Q: The target is a phage tail tube protein from Enterobacterales: MSGNKHQGTATIRVNGQEYATLEGATFSPSGFEREVVKGAKVYGYREKPREATLDCKFPAGGEGSPAADEINTWTAVTIEFVADTGEVHMMTKAWSSEPASLDGGGDISAKFASATSTRVQ

The starting binder is an antibody Fv: VH: QVQLVQSGAEVKKPGSSVKVSCKASGYTSDGYTISWVRQAPGQGLEYLGYIIMYNGVTNYNDKFKGRVTITADKSTSTAYMELSSLRSEDTAVYYCAREDNRDPGGLLDVWGQGTMVTVSS VL: DVVMTQSPLSLPVTLGQPASISCRSSQSLTTRYGVIFFYWFQQRPGQSPRRLIYKGSNRDSGVPDRFSGSGSGTDFTLKISRVEAEDVGVYYCMQYLYAPETFGQGTKLEIK

Backbone model:
Amino acid sequence: MSGNKHQGTATIRVNGQEYATLEGATFSPSGFEREVVKGAKVYGYREKPREATLDCKFPAGGEGSPAADEINTWTAVTIEFVADTGEVHMMTKAWSSEPASLDGGGDISAKFASATSTRVQ
Amino acid sequence: QVQLVQSGAEVKKPGSSVKVSCKASGYTSDGYTISWVRQAPGQGLEYLGYIIMYNGVTNYNDKFKGRVTITADKSTSTAYMELSSLRSEDTAVYYCAREDNRDPGGLLDVWGQGTMVTVSS
Amino acid sequence: DVVMTQSPLSLPVTLGQPASISCRSSQSLTTRYGVIFFYWFQQRPGQSPRRLIYKGSNRDSGVPDRFSGSGSGTDFTLKISRVEAEDVGVYYCMQYLYAPETFGQGTKLEIK
Repeated sequence: MSGNKHQGTATIRVNGQEYATLEGATFSPSGFEREVVKGAKVYGYREKPREATLDCKFPAGGEGSPAADEINTWTAVTIEFVADTGEVHMMTKAWSSEPASLDGGGDISAKFASATSTRVQ
Repeated sequence: QVQLVQSGAEVKKPGSSVKVSCKASGYTSDGYTISWVRQAPGQGLEYLGYIIMYNGVTNYNDKFKGRVTITADKSTSTAYMELSSLRSEDTAVYYCAREDNRDPGGLLDVWGQGTMVTVSS
Repeated sequence: DVVMTQSPLSLPVTLGQPASISCRSSQSLTTRYGVIFFYWFQQRPGQSPRRLIYKGSNRDSGVPDRFSGSGSGTDFTLKISRVEAEDVGVYYCMQYLYAPETFGQGTKLEIK
């Protein structure tokens, strides 16, 4: 299962706080990839987990936005992603997967991953 | 049938370390998370942290101030929890429990039998 | 950390009578999209904890239907419609919306 990306917004919950992303966040759900196993059986496969991912941005410098160095400390956050289509997906125990940075527009770019995601709506 | 089997009871002196193992069986892949929870005699449950078996990502409860280290050996399906600089208040039963990463609602649905760690002078 | 507060802490009950255990969290555990990050666990004497209720109200496999969970937001309840001798133990609530995961203090259920 690959190439299934969604666009929308997310709410990130950590340390008793909620942070909303800007529009245009991209989410890829978790899943498993098949690896073919040579053998006599039709079901000869091994499963390899594929992480859920979120690429998002926060407004720079606002009272409702995290600092980039703060994001870099996040190792267990809860993410609620709402696709533009209205689907809701959850990432639990998500971590900051790459250092957050200011982008060319002055927004904070951040990336998150989790072992699992679930569509809840 | 999924099972978690932990290493045996240990008696330790203050200032030493203990390493408890948790072997998982009944899985076809490494798509699960092992959490560690402890219970002091006559007390409630306290969450220590977790490891995602697929990729080795960990998270720790800050209360333990870097004294806890959680690791995994995917080839043996075994997670380890090491607690260093032991104090008498670390005397507890230490449990491992799992989350099936295919189902986020599967958090802590299977528990190991517990490992009694006694810290005495 | 999210504080989970159980009431009562000790619950003596006559066999065959109902029991009710409350758990209150210091922060809402229900998202605006209705997702509930709340569990109940049972620990019988001398045993490991066992999950009873996940996501607020869903019974785990093998849990008798006399157990039911309800609630949302900050207030959650576990009910046992008719207490049996095997129900003796300590019941814990737990949240996992905010790391670290935190448990209530436990409610010890005993037969009078």

Where do they meet?

A: Mostly on the target's strands. All structures and binding effects here are computed, not measured. H: and L: mark the binder's heavy and light chains, target residues have no prefix, and numbering is sequential along each chain.

CDR-H2 covers P49, E51, T75 and W95, while CDR-H3 reaches F32, E47 and the stretch around T116. CDR-L1 lies over R13, E80 and the hydrophobic V88, M90 and V120. CDR-L3 meets T78 and K93.

Q: Does H:Y54V make this binder stickier?

A: No, it is predicted to be less sticky. In CDR-H2, H:Y54 rests against P49 and E51, and valine probably lacks the reach to do so. The variant cannot be placed reliably, so its contacts are unknown. The starting design remains the parent sequence, on which the next round builds.

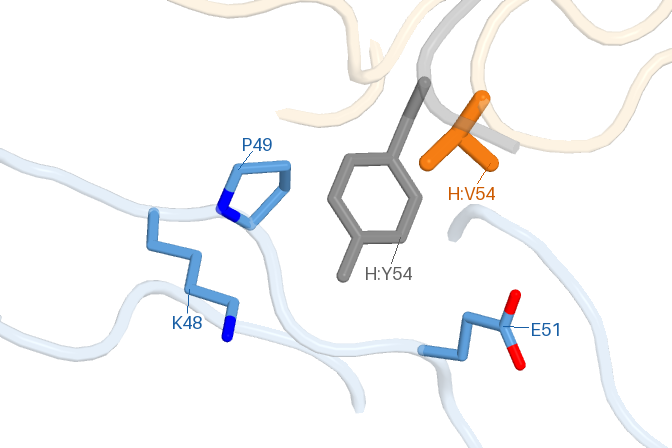
H:Y54V is shown near K48, P49 and E51, with the old side chain gray, the new one orange and target residues blue. Throughout, dashed lines are the polar contacts of just the one model drawn; only those that persist from model to model count as bonds in the text.

Q: Do H:P104L and L:V35N strengthen the binder's hold?

A: No, modelled binding stays roughly where it is. In CDR-H3, H:P104 touches T116 and T118, whereas leucine keeps only T118. Asparagine at L:35 in CDR-L1 meets V120 as valine does, and H:E99 gains a hydrogen bond to T92. Small losses and gains may cancel. Neither replacement is kept.

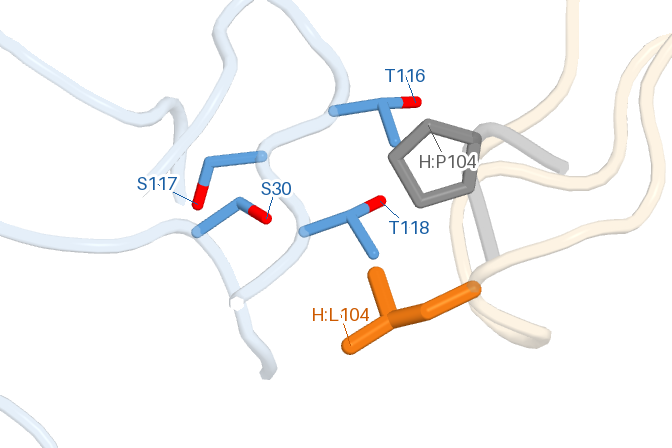
H:P104L is shown near T116 and T118, with the old binder laid onto the new pose.

Q: Tighter or looser after H:P104N with L:Y33Q?

A: Looser, by prediction, so the parent sequence stands. H:P104 lies against T116 and T118, and L:Y33 in CDR-L1 against E80, V82 and V88. Polar amides may substitute poorly for these rings, but the variant's position is uncertain and neither replacement can be blamed alone.

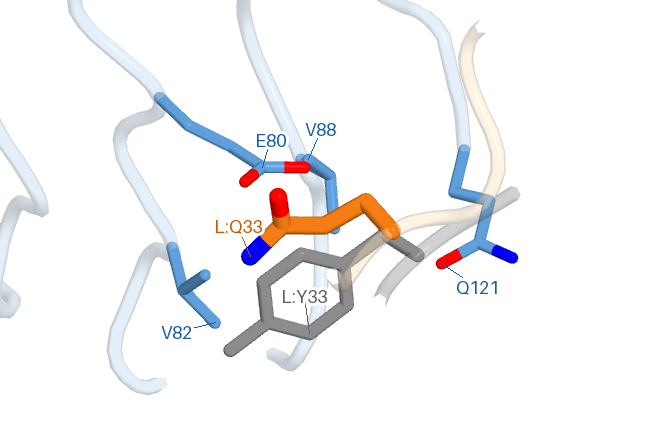
L:Y33Q is shown near E80, V82 and V88, with the variant laid onto the earlier design's pose.

Q: Is the binder stickier with H:G31M and L:T31Y?

A: No, it is computed to be less sticky, and both are dropped. H:G31 in CDR-H1 only grazes F32 and P49, while L:T31 in CDR-L1 sits against R13 and hydrogen-bonds to E80. Both replacements add bulk, so crowding is plausible, though there is no dependable structure to confirm it.

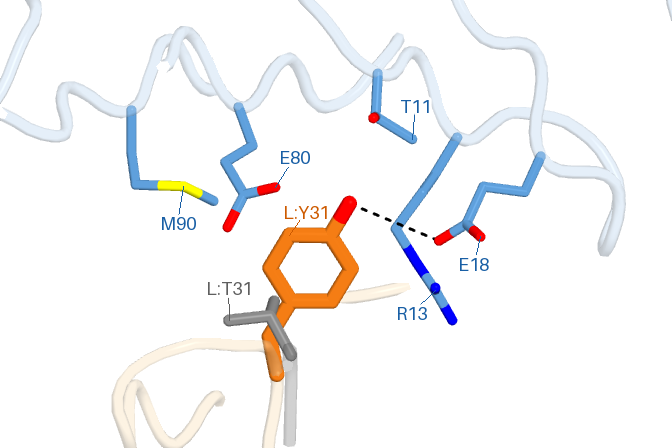
L:T31Y is shown among T11, R13, E18, E80 and M90.

Q: Do H:G105D and L:Y33E strengthen the hold?

A: Yes, predicted binding is far stronger, and this becomes the parent sequence. Tyrosine at L:33 leans on E80, V82 and V88. Glutamate forms a salt bridge with R13 and touches V88, V120 and Q121, although it sits near the like-charged E80. Its neighbour L:R32 gains a salt bridge with E18 and settles against R13, despite their shared positive charge. Meanwhile L:T31 loses its hydrogen bond to E80, and L:L97 and L:Y98 leave R13.

The new charge pairs plausibly outweigh those costs. Neither glycine nor aspartate at H:105 in CDR-H3 makes a lasting target contact, but an indirect contribution remains possible.

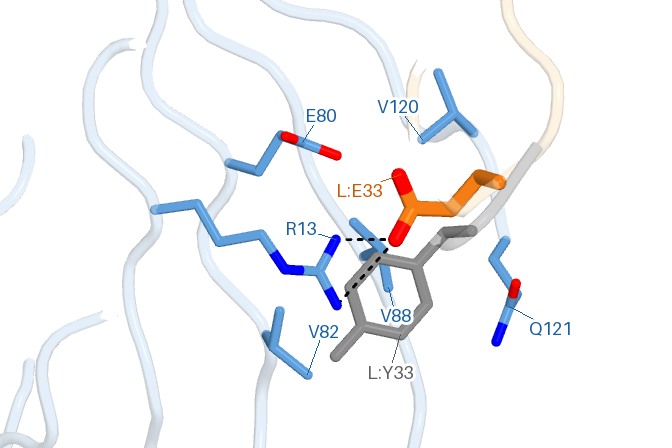
L:Y33E is shown with R13, E80, V88, V120 and Q121.

Q: Tighter or looser with H:N101T and L:A99L?

A: Looser in the model, so neither is kept. H:N101 in CDR-H3 touches A115 and makes a backbone hydrogen bond to T116. Threonine touches both, plus F32, but lacks that bond. Leucine at L:99 in CDR-L3 keeps alanine's contact with A76 and adds K93. Elsewhere, L:T31 regains its bond to E80, but L:E33 loses its bridge to R13. The extra packing apparently fails to repay the lost polar interactions.

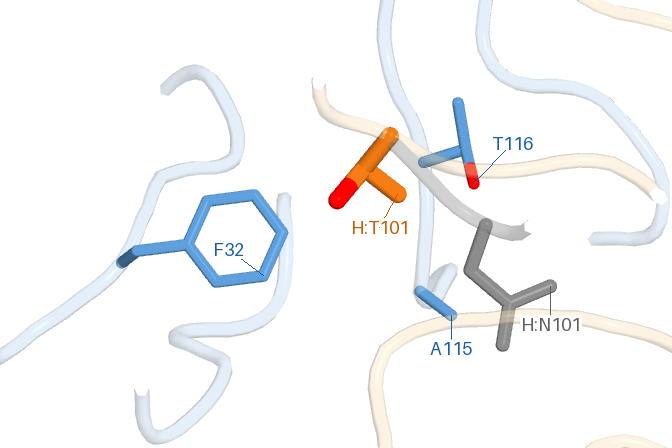
H:N101T is shown beside F32, A115 and T116.

Q: Does L:E101Q make the binder stickier?

A: No, the prediction is less sticky. L:E101 in CDR-L3 forms a salt bridge with K93, which glutamine hardly brushes. Since the two side chains are similar in size and nothing else is replaced, the negative charge is probably what matters. The glutamate stays.

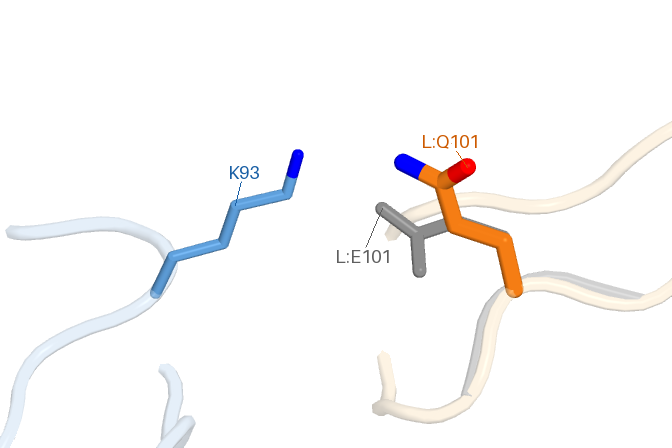
L:E101Q is shown beside K93.

Q: Does L:Y96S strengthen the grip on the target?

A: Yes, it strengthens computed binding and joins the parent sequence. Although this CDR-L3 tyrosine touches T92 in the starting design, it has no persistent target contact by this round, and neither does serine. The gains appear in CDR-H1, where H:S29 meets E47 and H:D30 meets P49. Removing the ring may let the Fv settle differently, but local contacts do not explain the result.

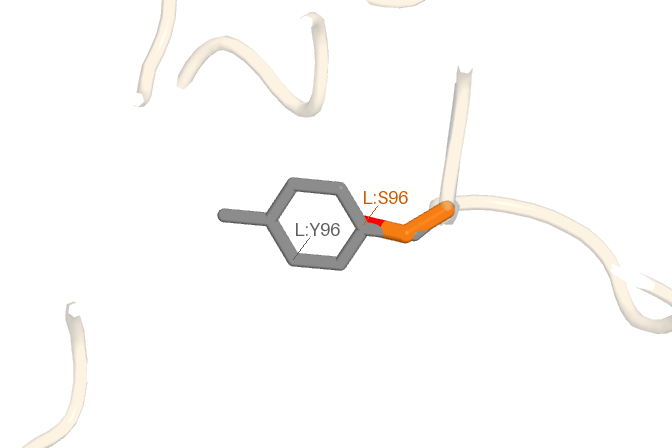
L:Y96S is shown with no target residue close enough to be drawn.

Q: Tighter or looser after H:Y54V in this parent sequence?

A: Looser again, as modelled. Here the tyrosine lies against P49 and A115 and hydrogen-bonds to E51. Valine holds no regular contact, and the new contacts of H:S29 and H:D30 also vanish. The site seems to suit a long aromatic side chain with a polar tip, and tyrosine stays.

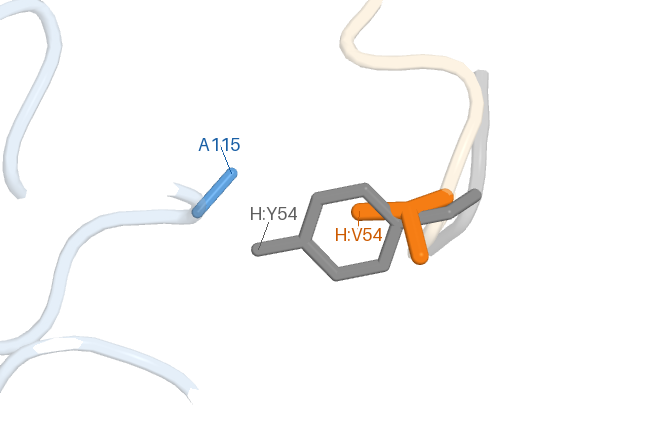
H:Y54V is shown near A115, with the old binder laid onto the new pose.

Q: Do H:S29H and H:V57R make it stickier?

A: Yes, it is predicted to be stickier, and both are carried forward. Histidine at H:29 trades serine's contact with E47 for F32, a reasonable partner for a ring. Arginine at H:57 in CDR-H2 rests on W95 as valine does, and may add a cation–π attraction. H:D30 lets go of P49. Either aromatic pairing could account for the gain.

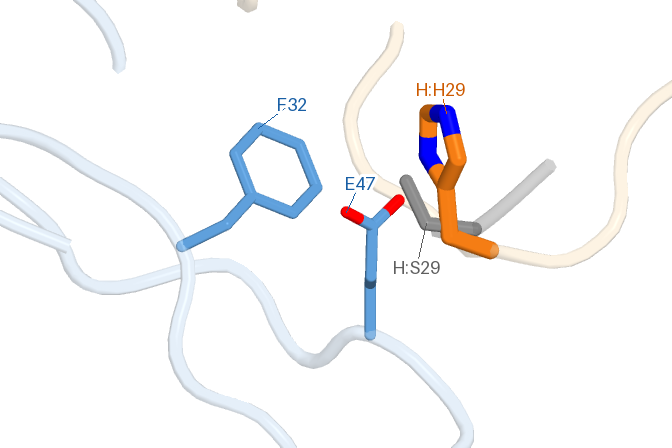
H:S29H is shown with F32 and E47.

Q: Is the hold strengthened by H:S35Y with H:R102Y?

A: No, modelled binding weakens, and the parent sequence stands. H:S35 in CDR-H1 has no settled target contact, whereas tyrosine reaches K93 and hydrogen-bonds to it. In CDR-H3, H:R102 touches F32 and forms a salt bridge with E47. Tyrosine there keeps F32, adds P49 and bonds to the backbone of the target's G31, but gives up the bridge. H:N59 also loses T75 and A76, so the added bulk may shift the heavy chain unfavorably.

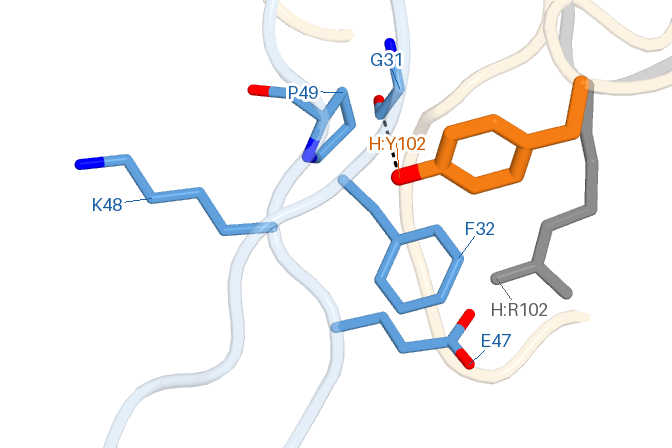
H:R102Y is shown with the target's G31, F32, E47 and P49.

Q: Tighter or looser after L:R32N?

A: Neither, really, in the prediction. Asparagine still touches R13, but loses both the salt bridge to E18 and the positive charge next to R13. Attraction and repulsion may be roughly balanced here. The arginine is retained.

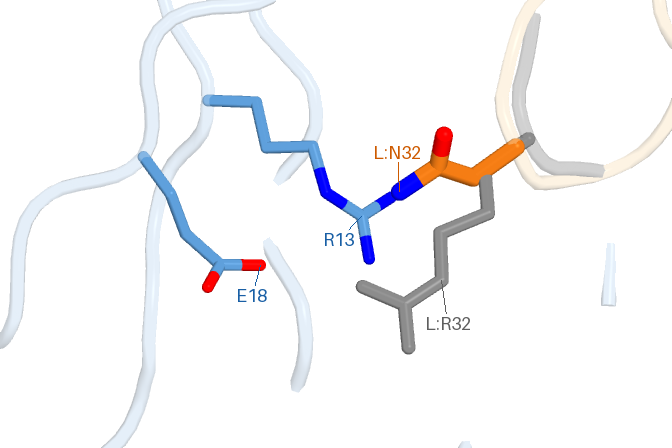
L:R32N is shown with R13 and E18.

Q: Is it stickier with H:N55S and L:T31H?

A: No, it is expected to be less sticky, and both are discarded. H:N55 in CDR-H2 only skims E51 and W95, and serine loses even that. L:T31 touches E80 and M90, while histidine keeps just E80. Other light-chain residues gain contacts with T78 and R13, but H:N59 slips off A76 and H:N101 off A115. A ring may fit poorly at L:31, though both rounds that put one there include another replacement.

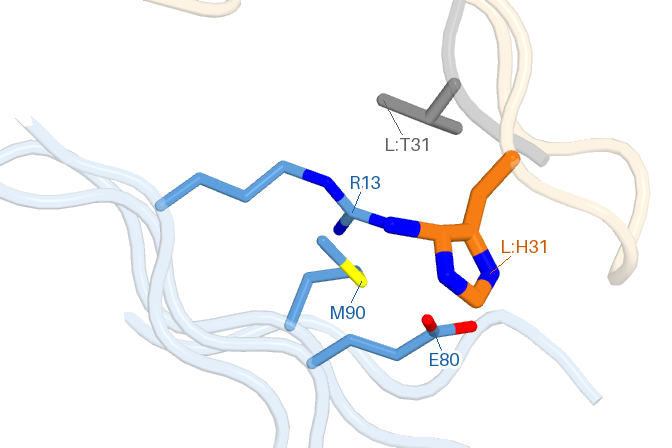
L:T31H is shown with R13, E80 and M90.

Q: Do H:R102H and H:L107I strengthen binding?

A: No, computed binding is about unchanged, and neither is adopted. Histidine keeps F32 and adds the target's G31, without the bridge to E47. Also in CDR-H3, isoleucine at H:107 loses leucine's faint contact with K93. The E47 bridge therefore looks dispensable, and its loss alone probably does not explain the round with H:R102Y.

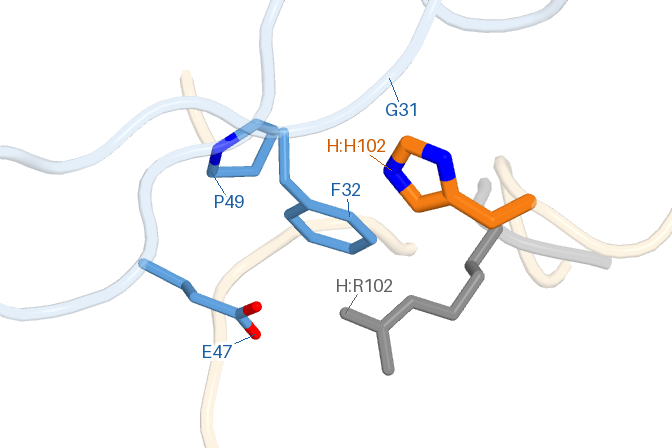
H:R102H is shown with the target's G31, F32, E47 and P49.

Q: Which design is best overall?

A: The one carrying H:S29H, H:V57R, H:G105D, L:Y33E and L:Y96S. It is predicted to bind far better than the start, with a confidently modelled interface.

Its sequence is: VH: QVQLVQSGAEVKKPGSSVKVSCKASGYTHDGYTISWVRQAPGQGLEYLGYIIMYNGRTNYNDKFKGRVTITADKSTSTAYMELSSLRSEDTAVYYCAREDNRDPDGLLDVWGQGTMVTVSS VL: DVVMTQSPLSLPVTLGQPASISCRSSQSLTTREGVIFFYWFQQRPGQSPRRLIYKGSNRDSGVPDRFSGSGSGTDFTLKISRVEAEDVGVYYCMQSLYAPETFGQGTKLEIK

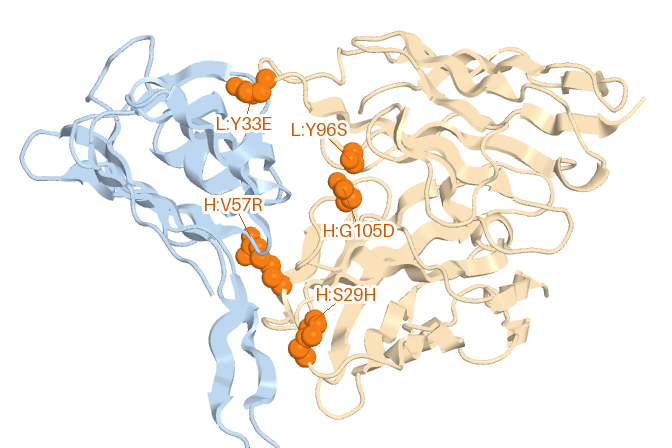
The whole final complex is shown with the target pale blue, the binder pale orange and side chains that differ from the start as orange spheres.

Q: What does this target want from a binder?

A: The predictions favor acidic partners for its basic residues: glutamate at L:101 for K93, which H:E99 also engages, and glutamate at L:33 for R13. They favor tyrosine over valine at H:54, against P49 and E51, and serine over tyrosine at L:96. Histidine at H:29 and arginine at H:57 appear to suit F32 and W95. The evidence is cleanest for L:101, H:54 and L:96, which change alone, while the gain at L:33 comes together with H:G105D.

The modelled interface also rests on backbone hydrogen bonds from H:N101 to T116 and L:L97 to T78, and on L:V35 and L:F37 covering M90. L:32 and H:102 tolerate some change. The predictions argue against neutralizing L:E101, shortening H:Y54 and, less certainly, putting rings at L:31 or adding bulk that costs established polar contacts elsewhere.